# Side-chain substitutions in a minibinder against an ApeI dehydratase-like protein

The target is an ApeI dehydratase-like domain-containing protein from Pseudomonadota.

Target sequence: MNPLLPEVLAVRRKCNESDELDEREASARVVLDLHVPPALAHFPGHFPGLPILPGVVQIDWAVRLARLHLPGCCAGAFSALEGIKFQALVLPDARLELALFWNAAKDRLEFSYANGQRKYSTGRLVFGAAA

Starting binder sequence: QNPYEGYRVLYLFVDKKMFEGYEVESNFSAKKQILIIDLTRGDEFIRIKYDLEKYANDPMVKSLRAFISYFQ

Folding the sequences together gives this model.
């Protein structure tokens, strides 16, 4: 069975030393170090001769990992995608840093995928209040 | 099957190679079922407003809606 999710190599919750966050804001952020397995089920057929990680999969992973790693994140009904940008192609075997930020005041998940200075994608998802 | 044929900017996740030189930003409203795709290059600006209800039978719209349902 081919995997559907990235391998999580590390989970980093502490903000960088240039920022000082209260305890609630520190629990609202996480950075995940990921490996994109070449055997992912998302690669066959997308595209023959040029395997590329679909952008929708990148967003799906961001939500799933945010729900696992950020308390209270993303509980409401999905409302919107905001500012979704795909800036570079994610290929098999890629190593990615996924930065996630849950803004509880706005019911908004922010994500970015990067590797050092290379930016792959970024965006925001808005969730309504849990009904 | 050529994966680039039939693919349009209506997908949120446009292959950057197909739109080289453009910055692409996408916004979607679940309430309105409207996808807005903004393409910019220098002074050039193109906005595509895609009403998912009008194109409900489009295979790409069905895929987008299936993807969104994962957030429910």
């Amino acid at each position: 069975m081919n995997p559907l999710l990235p391998e999580v190599l590390a989970v980093r919750r502490k903000c960088n030393e240039s920022d000082e966050l209260d305890e609630r804001e520190a629990s609202a952020r996480v950075v995940l170090d990921l490996h994109v397995p070449p055997a992912l089920a998302h690669f066959p057929g997308h595209f023959p001769g040029l395997p590329i990680l679909p952008g929708v999969v990148q967003i799906d992973w961001a939500v799933r990992l945010a729900r696992l790693h950020l308390p209270g994140c993303c509980a409401g009904a999905f409302s919107a995608l905001e500012g979704i940008k795909f800036q570079a192609l994610v290929l098999p075997d890629a190593r990615l840093e996924l930065a996630l930020f849950w803004n509880a005041a706005k019911d908004r998940l922010e994500f970015s995928y990067a590797n050092g200075q290379r930016k792959y994608s970024t965006g925001r998802l808005v969730f309504g209040a849990a009904a | 099957q050529n994966p680039y044929e039939g693919y349009r900017v209506l997908y949120l996740f446009v292959d950057k190679k197909m739109f080289e030189g453009y910055e692409v930003e996408s916004n979607f409203s679940a309430k309105k079922q409207i996808l807005i795709i903004d393409l910019t290059r220098g002074d050039e600006f193109i906005r595509i407003k895609y009403d998912l209800e009008k194109y409900a039978n489009d295979p790409m719209v069905k895929s987008l809606r299936a993807f969104i349902s994962y957030f429910q």

All structures and binding effects here are computed predictions, and experiments might show something different.

## 1. Asp15Leu

Asp15Leu, in the binder's first helix, is predicted to impair binding relative to the starting design. The aspartate has no consistent partner on the target, and the leucine variant cannot be placed reliably, so contacts do not explain the result. The starting design remains the running best.

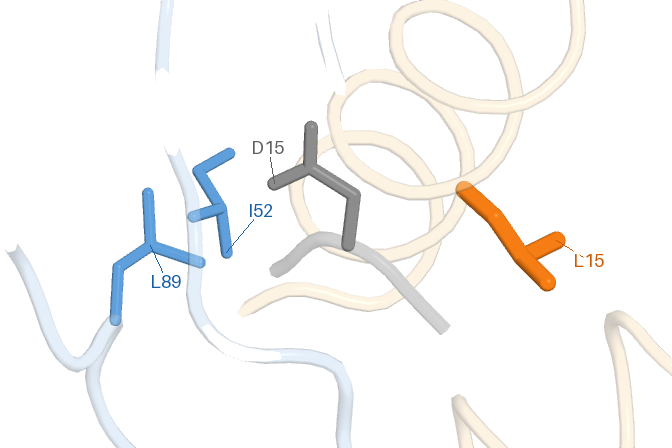
Asp15Leu overlaid on the earlier pose near target Ile52 and Leu89, with the old side chain gray, the new one orange and target residues blue. These views use one predicted model apiece and draw its polar contacts as dashes; a bond that most other predictions lack is treated as absent in the text.

## 2. Phe19Leu

With Phe19Leu, also in the first helix, the modelled interface improves greatly. Phenylalanine has no lasting contact, whereas leucine nestles against target Phe47, Leu50 and Ile52. Its smaller, more adaptable side chain may fit this hydrophobic patch better than a rigid ring.

The binder also shifts. Its Pro3 meets target Leu4, its Tyr11 meets target Val56, and its Asp15 hydrogen-bonds to target His46. In exchange, binder Ser26 loses a backbone hydrogen bond with target Gly83, and binder Ala30 leaves target Phe78. This variant becomes the running best.

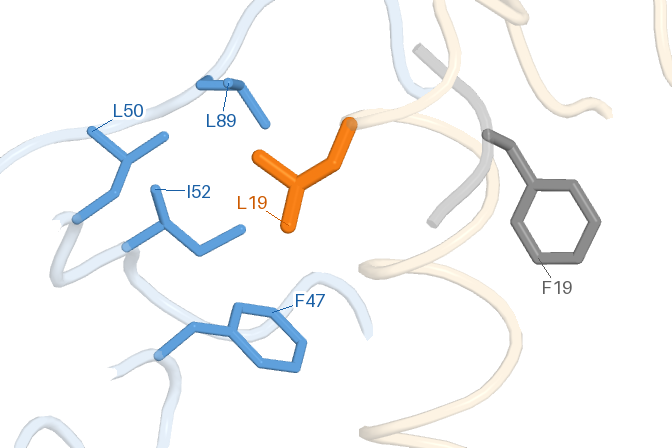
Phe19Leu with target Phe47, Leu50, Ile52 and Leu89, the old binder overlaid on the new pose.

## 3. Asp15Arg

The predicted effect of Asp15Arg is negative. In the running best, the aspartate lies against target His46, Phe47 and Pro54 and hydrogen-bonds to His46 and the Gly55 backbone. Arginine gives these up to rest on target Ile52 and Leu89, while contacts at the binder's amino terminus rearrange. A long, positive hydrogen-bond donor probably cannot replace a short acceptor here, and Asp15 stays.

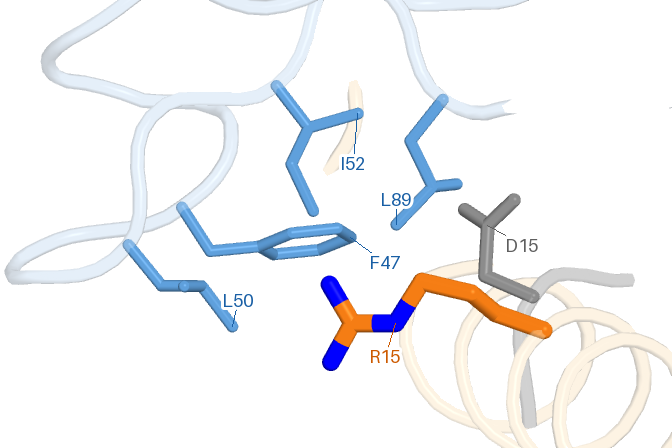
Asp15Arg with target Phe47, Leu50, Ile52 and Leu89, the old binder overlaid on the new pose.

## 4. Glu23Gln

Glu23Gln, in the binder's first strand, is predicted to be harmless but brings no gain. Both side chains lie against target Gln87, which suggests that this contact does not need a negative charge. The running best keeps glutamate.

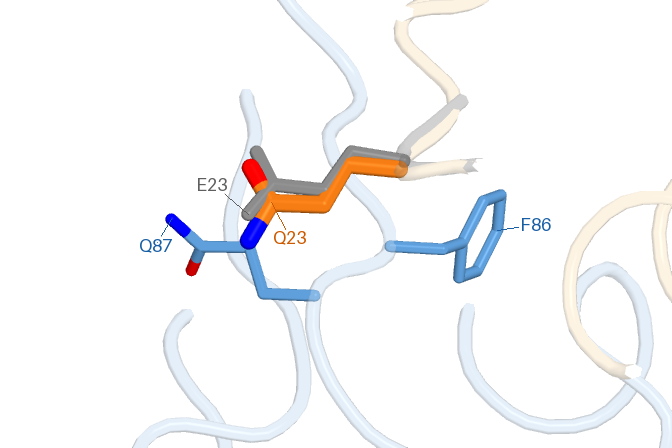
Glu23Gln beside target Phe86 and Gln87.

## 5. Phe67Val

The modelled interface deteriorates with Phe67Val, in the binder's second helix. Phenylalanine spans target Val56 and Ile59, while valine reaches only Val56. Shorter reach need not be the cause, because valine also branches close to the backbone, a shape that helices tend to disfavor. The substitution is dropped.

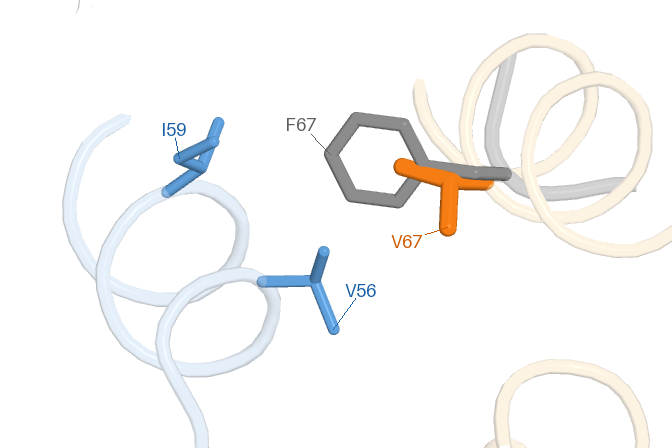
Phe67Val near target Val56 and Ile59.

## 6. Asp15Ile

Asp15Ile is predicted to be harmful. Isoleucine finds hydrophobic neighbors in target Phe47, Ile52 and Leu89, but its side chain cannot hydrogen-bond to target His46 or Gly55. Binder Pro3, Val14 and Lys16 also lose touch with target Leu4, Phe86 and Phe47, respectively. Nonpolar contact seems a poor trade for the aspartate's polar anchoring, so the running best stands.

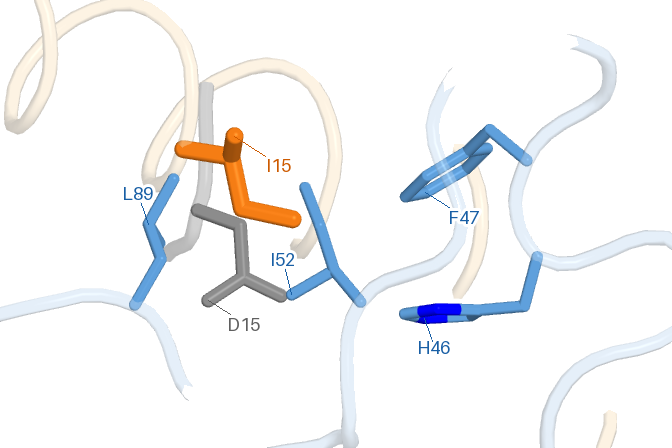
Asp15Ile with target His46, Phe47, Ile52 and Leu89, the old binder overlaid on the new pose.

## 7. Gly6Phe

For Gly6Phe, in a loop near the binder's amino terminus, the predicted effect is neutral. Neither residue engages the target consistently, so the added ring apparently has little to contribute. Elsewhere, binder Lys31 picks up target Ala131 while binder Pro3 loses target Leu4. Glycine is retained.

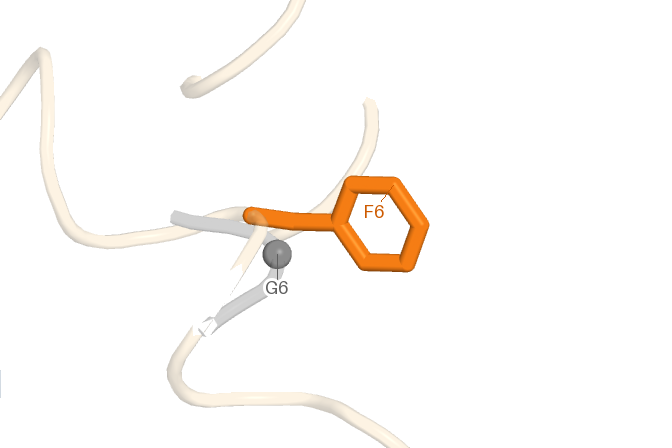
Gly6Phe, with no target residue near enough to be drawn.

## 8. Phe67Leu

Phe67Leu is predicted to leave binding about the same. Leucine does not maintain the ring's contacts with target Val56 and Ile59, so these appear dispensable. Since leucine generally suits helices, the earlier valine penalty may reflect backbone preference more than lost contact. The running best keeps Phe67.

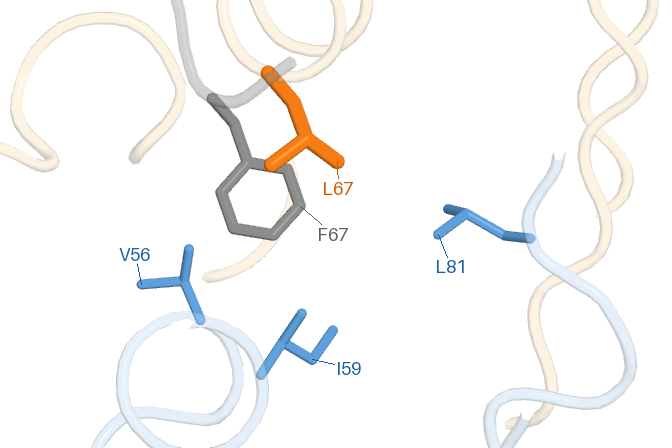
Phe67Leu near target Val56, Ile59 and Leu81.

## 9. Glu23His + Asn27Arg

Glu23His + Asn27Arg is predicted to impair binding severely. In the running best, Glu23 rests against target Gln87, and Asn27 hydrogen-bonds to the backbone of target Gly83. The variant has no dependable placement, so its contacts are unknown. Removing an acid and adding a bulky cation may disturb the strand that pairs with the target, but neither substitution can be blamed alone. Both are discarded.

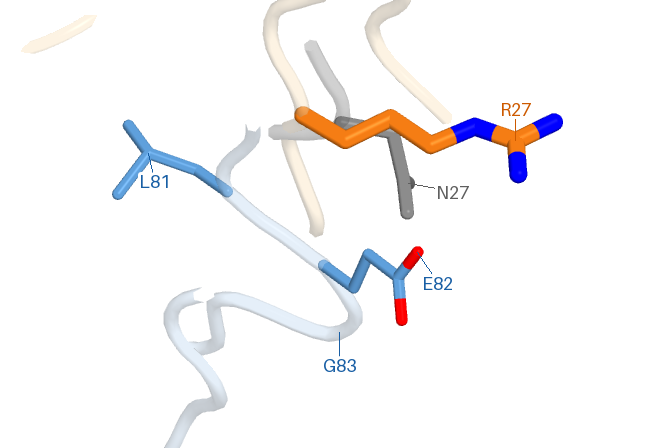
The Asn27Arg substitution near target Leu81, Glu82 and Gly83.

## 10. Ile68Ser

Ile68Ser, in the second helix, has a negative predicted effect. Isoleucine presses against the ring of target Phe78, which the small, polar serine only grazes. The backbone of binder Phe71 also loses its hydrogen bond to target Arg67. Hydrophobic bulk here probably helps seat the end of the helix, and Ile68 is kept.

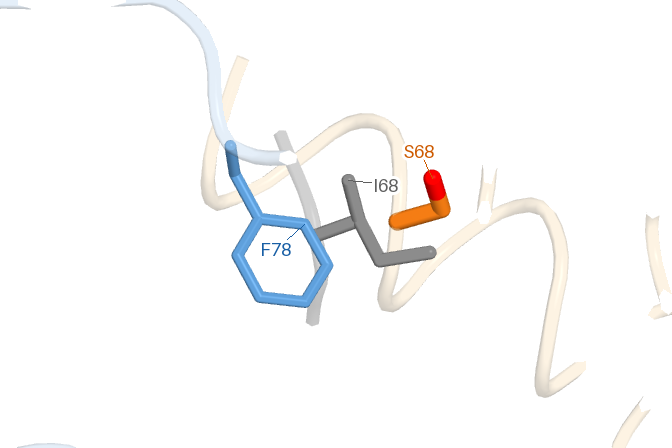
Ile68Ser next to target Phe78.

## 11. Met18Tyr

With Met18Tyr, in the first helix, the modelled interface deteriorates. Both residues lie along target Phe86, Gln87, Ala88 and Leu89, and tyrosine adds hydrogen bonds to the backbone of Gln87 and Ala88. However, binder Asp15 loses contact with target Pro54, as does binder Glu23 with target Gln87. The stiff ring may displace neighbors that flexible methionine accommodates, costing more than the new bonds return. Methionine stays.

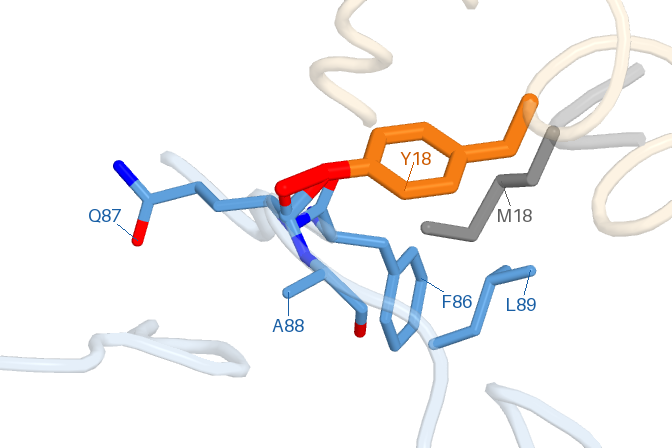
Met18Tyr alongside target Phe86, Gln87, Ala88 and Leu89.

## 12. Phe28Arg

Phe28Arg, in the first strand, is predicted to be very harmful. Phenylalanine sits against target Phe78 and Leu81, and its backbone pairs with that of Leu81. No trustworthy arrangement emerges for the arginine variant. A plausible reason is the cost of burying a charge on this nonpolar surface. The running best is unchanged.

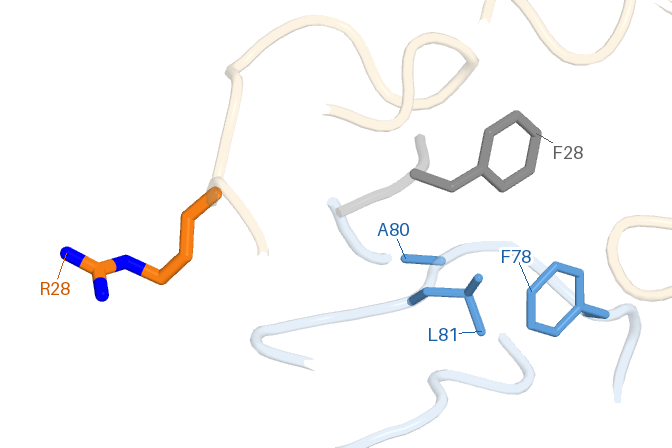
Phe28Arg overlaid on the earlier pose, with target Phe78, Ala80 and Leu81.

## 13. Ser26Ile

Ser26Ile, in the same strand, is predicted to improve binding. The backbone hydrogen bond with target Ile84 persists, and the new side chain reaches target Phe86, although binder Leu19 loses contact with target Leu50. Isoleucine favors strands and offers a nonpolar surface to the aromatic ring, and either property may contribute. It joins Phe19Leu in the running best.

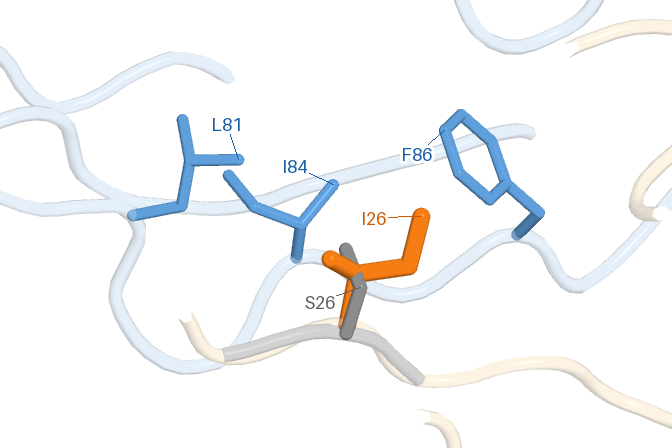
Ser26Ile with target Leu81, Ile84 and Phe86.

## 14. Phe28Tyr

The modelled interface holds about level with Phe28Tyr. Tyrosine preserves the backbone pairing and the contacts with target Phe78 and Leu81, and also touches target Ser79 and Ala80. Set beside the arginine result, this suggests that an uncharged ring suits the site and a hydroxyl adds little. Phenylalanine is carried forward.

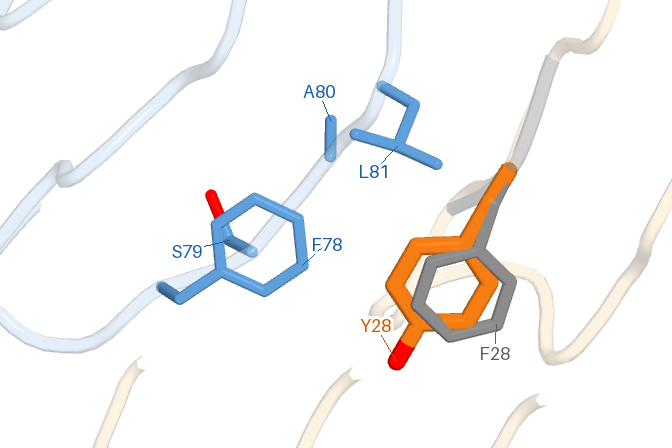
Phe28Tyr with target Phe78, Ser79, Ala80 and Leu81.

## 15. Leu64Phe + Tyr70Leu

The predicted effect of Leu64Phe + Tyr70Leu, both in the second helix, is positive. Binder Leu64 has no regular partner on the target, whereas the larger phenylalanine reaches target Leu81. Binder Tyr70 only brushes target Arg64 and Arg67, while leucine settles against target Asp60. The pair may seat the helix more snugly, though their separate contributions are unknown. Both enter the running best.

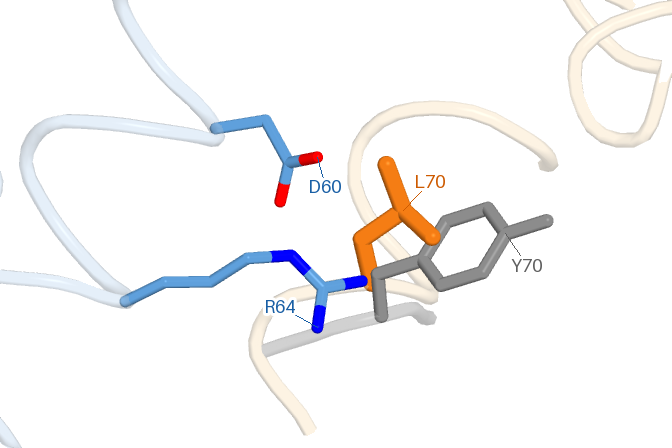
The Tyr70Leu substitution near target Asp60 and Arg64.

## 16. Phe71Trp

Phe71Trp, near the end of the second helix, is predicted to be neither helpful nor harmful. Either ring contacts target Ile59, Val63, Phe78 and Leu125, and the backbone hydrogen bond to target Arg67 survives. Tryptophan loses target Phe127 but reaches target Leu81 and Asp60, hydrogen-bonding to the latter, and binder Leu12 gains target His46. These changes may offset one another, and Phe71 remains.

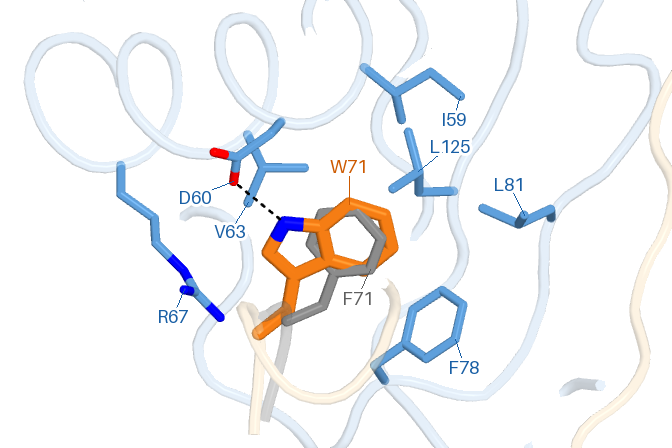
Phe71Trp among target Ile59, Asp60, Val63, Arg67, Phe78, Leu81 and Leu125.

## 17. Glu23Gln

Made on the current running best, Glu23Gln has no appreciable predicted effect. Glutamate now hydrogen-bonds to target Gln87 as well as lying against it, while glutamine keeps only the close contact. The bond seems to be worth little, perhaps because water competes for it. The substitution is not adopted.

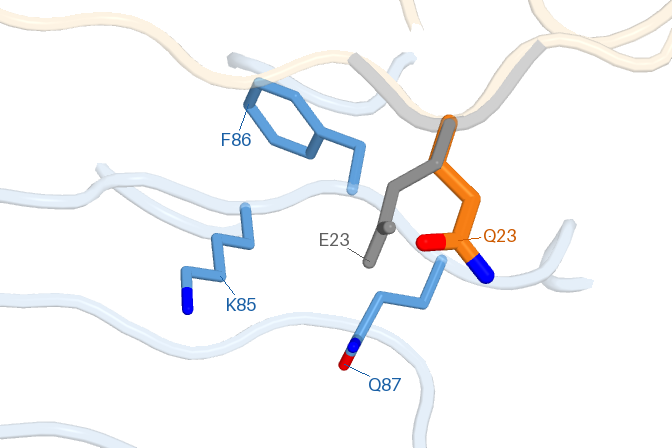
Glu23Gln beside target Lys85, Phe86 and Gln87.

## 18. Glu23Leu

Glu23Leu is predicted to be harmless, without any advantage. Leucine also rests against target Gln87 and forgoes the hydrogen bond. Acidic, neutral polar and nonpolar side chains thus fare alike, suggesting that this position needs no particular polar group. Glutamate stays.

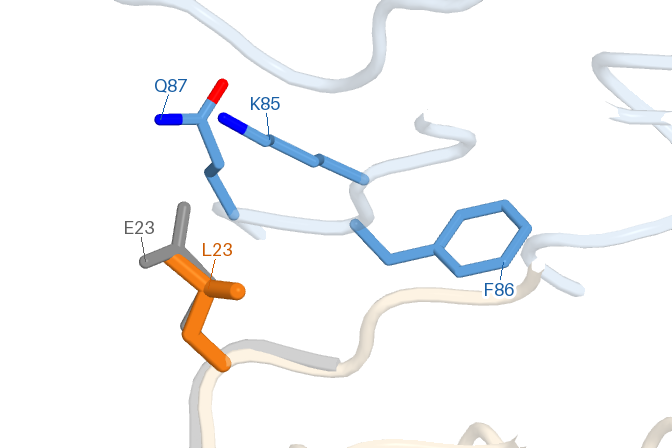
Glu23Leu beside target Lys85, Phe86 and Gln87.

## The resulting design and what the predictions favor

The overall best design carries Phe19Leu + Ser26Ile + Leu64Phe + Tyr70Leu. It is predicted to bind far better than the starting design, and its interface is modelled with confidence.

Final binder sequence: QNPYEGYRVLYLFVDKKMLEGYEVEINFSAKKQILIIDLTRGDEFIRIKYDLEKYANDPMVKSFRAFISLFQ

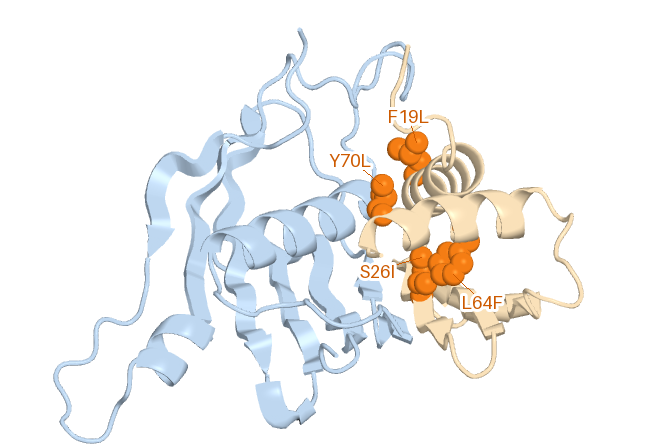
The whole final complex, with the target pale blue, the binder pale orange and side chains that differ from the start as orange spheres.

In the binder's first helix, the predictions favor leucine at position 19, facing target Phe47, Ile52 and Leu89, and flexible methionine over tyrosine at 18. Position 15 does best with aspartate, which hydrogen-bonds to target His46 and the Gly55 backbone. Leucine, isoleucine and arginine all fare worse there.

The binder's strand pairs with the target backbone through positions 24, 26 and 28. Here the predictions favor isoleucine at 26, against target Phe86, and an aromatic ring at 28, against target Phe78 and Leu81. Position 23 accepts glutamate, glutamine or leucine. The changes most to avoid are Phe28Arg and the combination Glu23His + Asn27Arg.

In the second helix, the predictions favor hydrophobic side chains: isoleucine over serine at 68, phenylalanine or tryptophan at 71, and Phe64 together with Leu70. Position 67 takes phenylalanine or leucine better than valine. Across the interface, extra bulk or an extra hydrogen bond is no guarantee of better predicted binding, so each substitution is best judged together with what its neighbors gain or lose.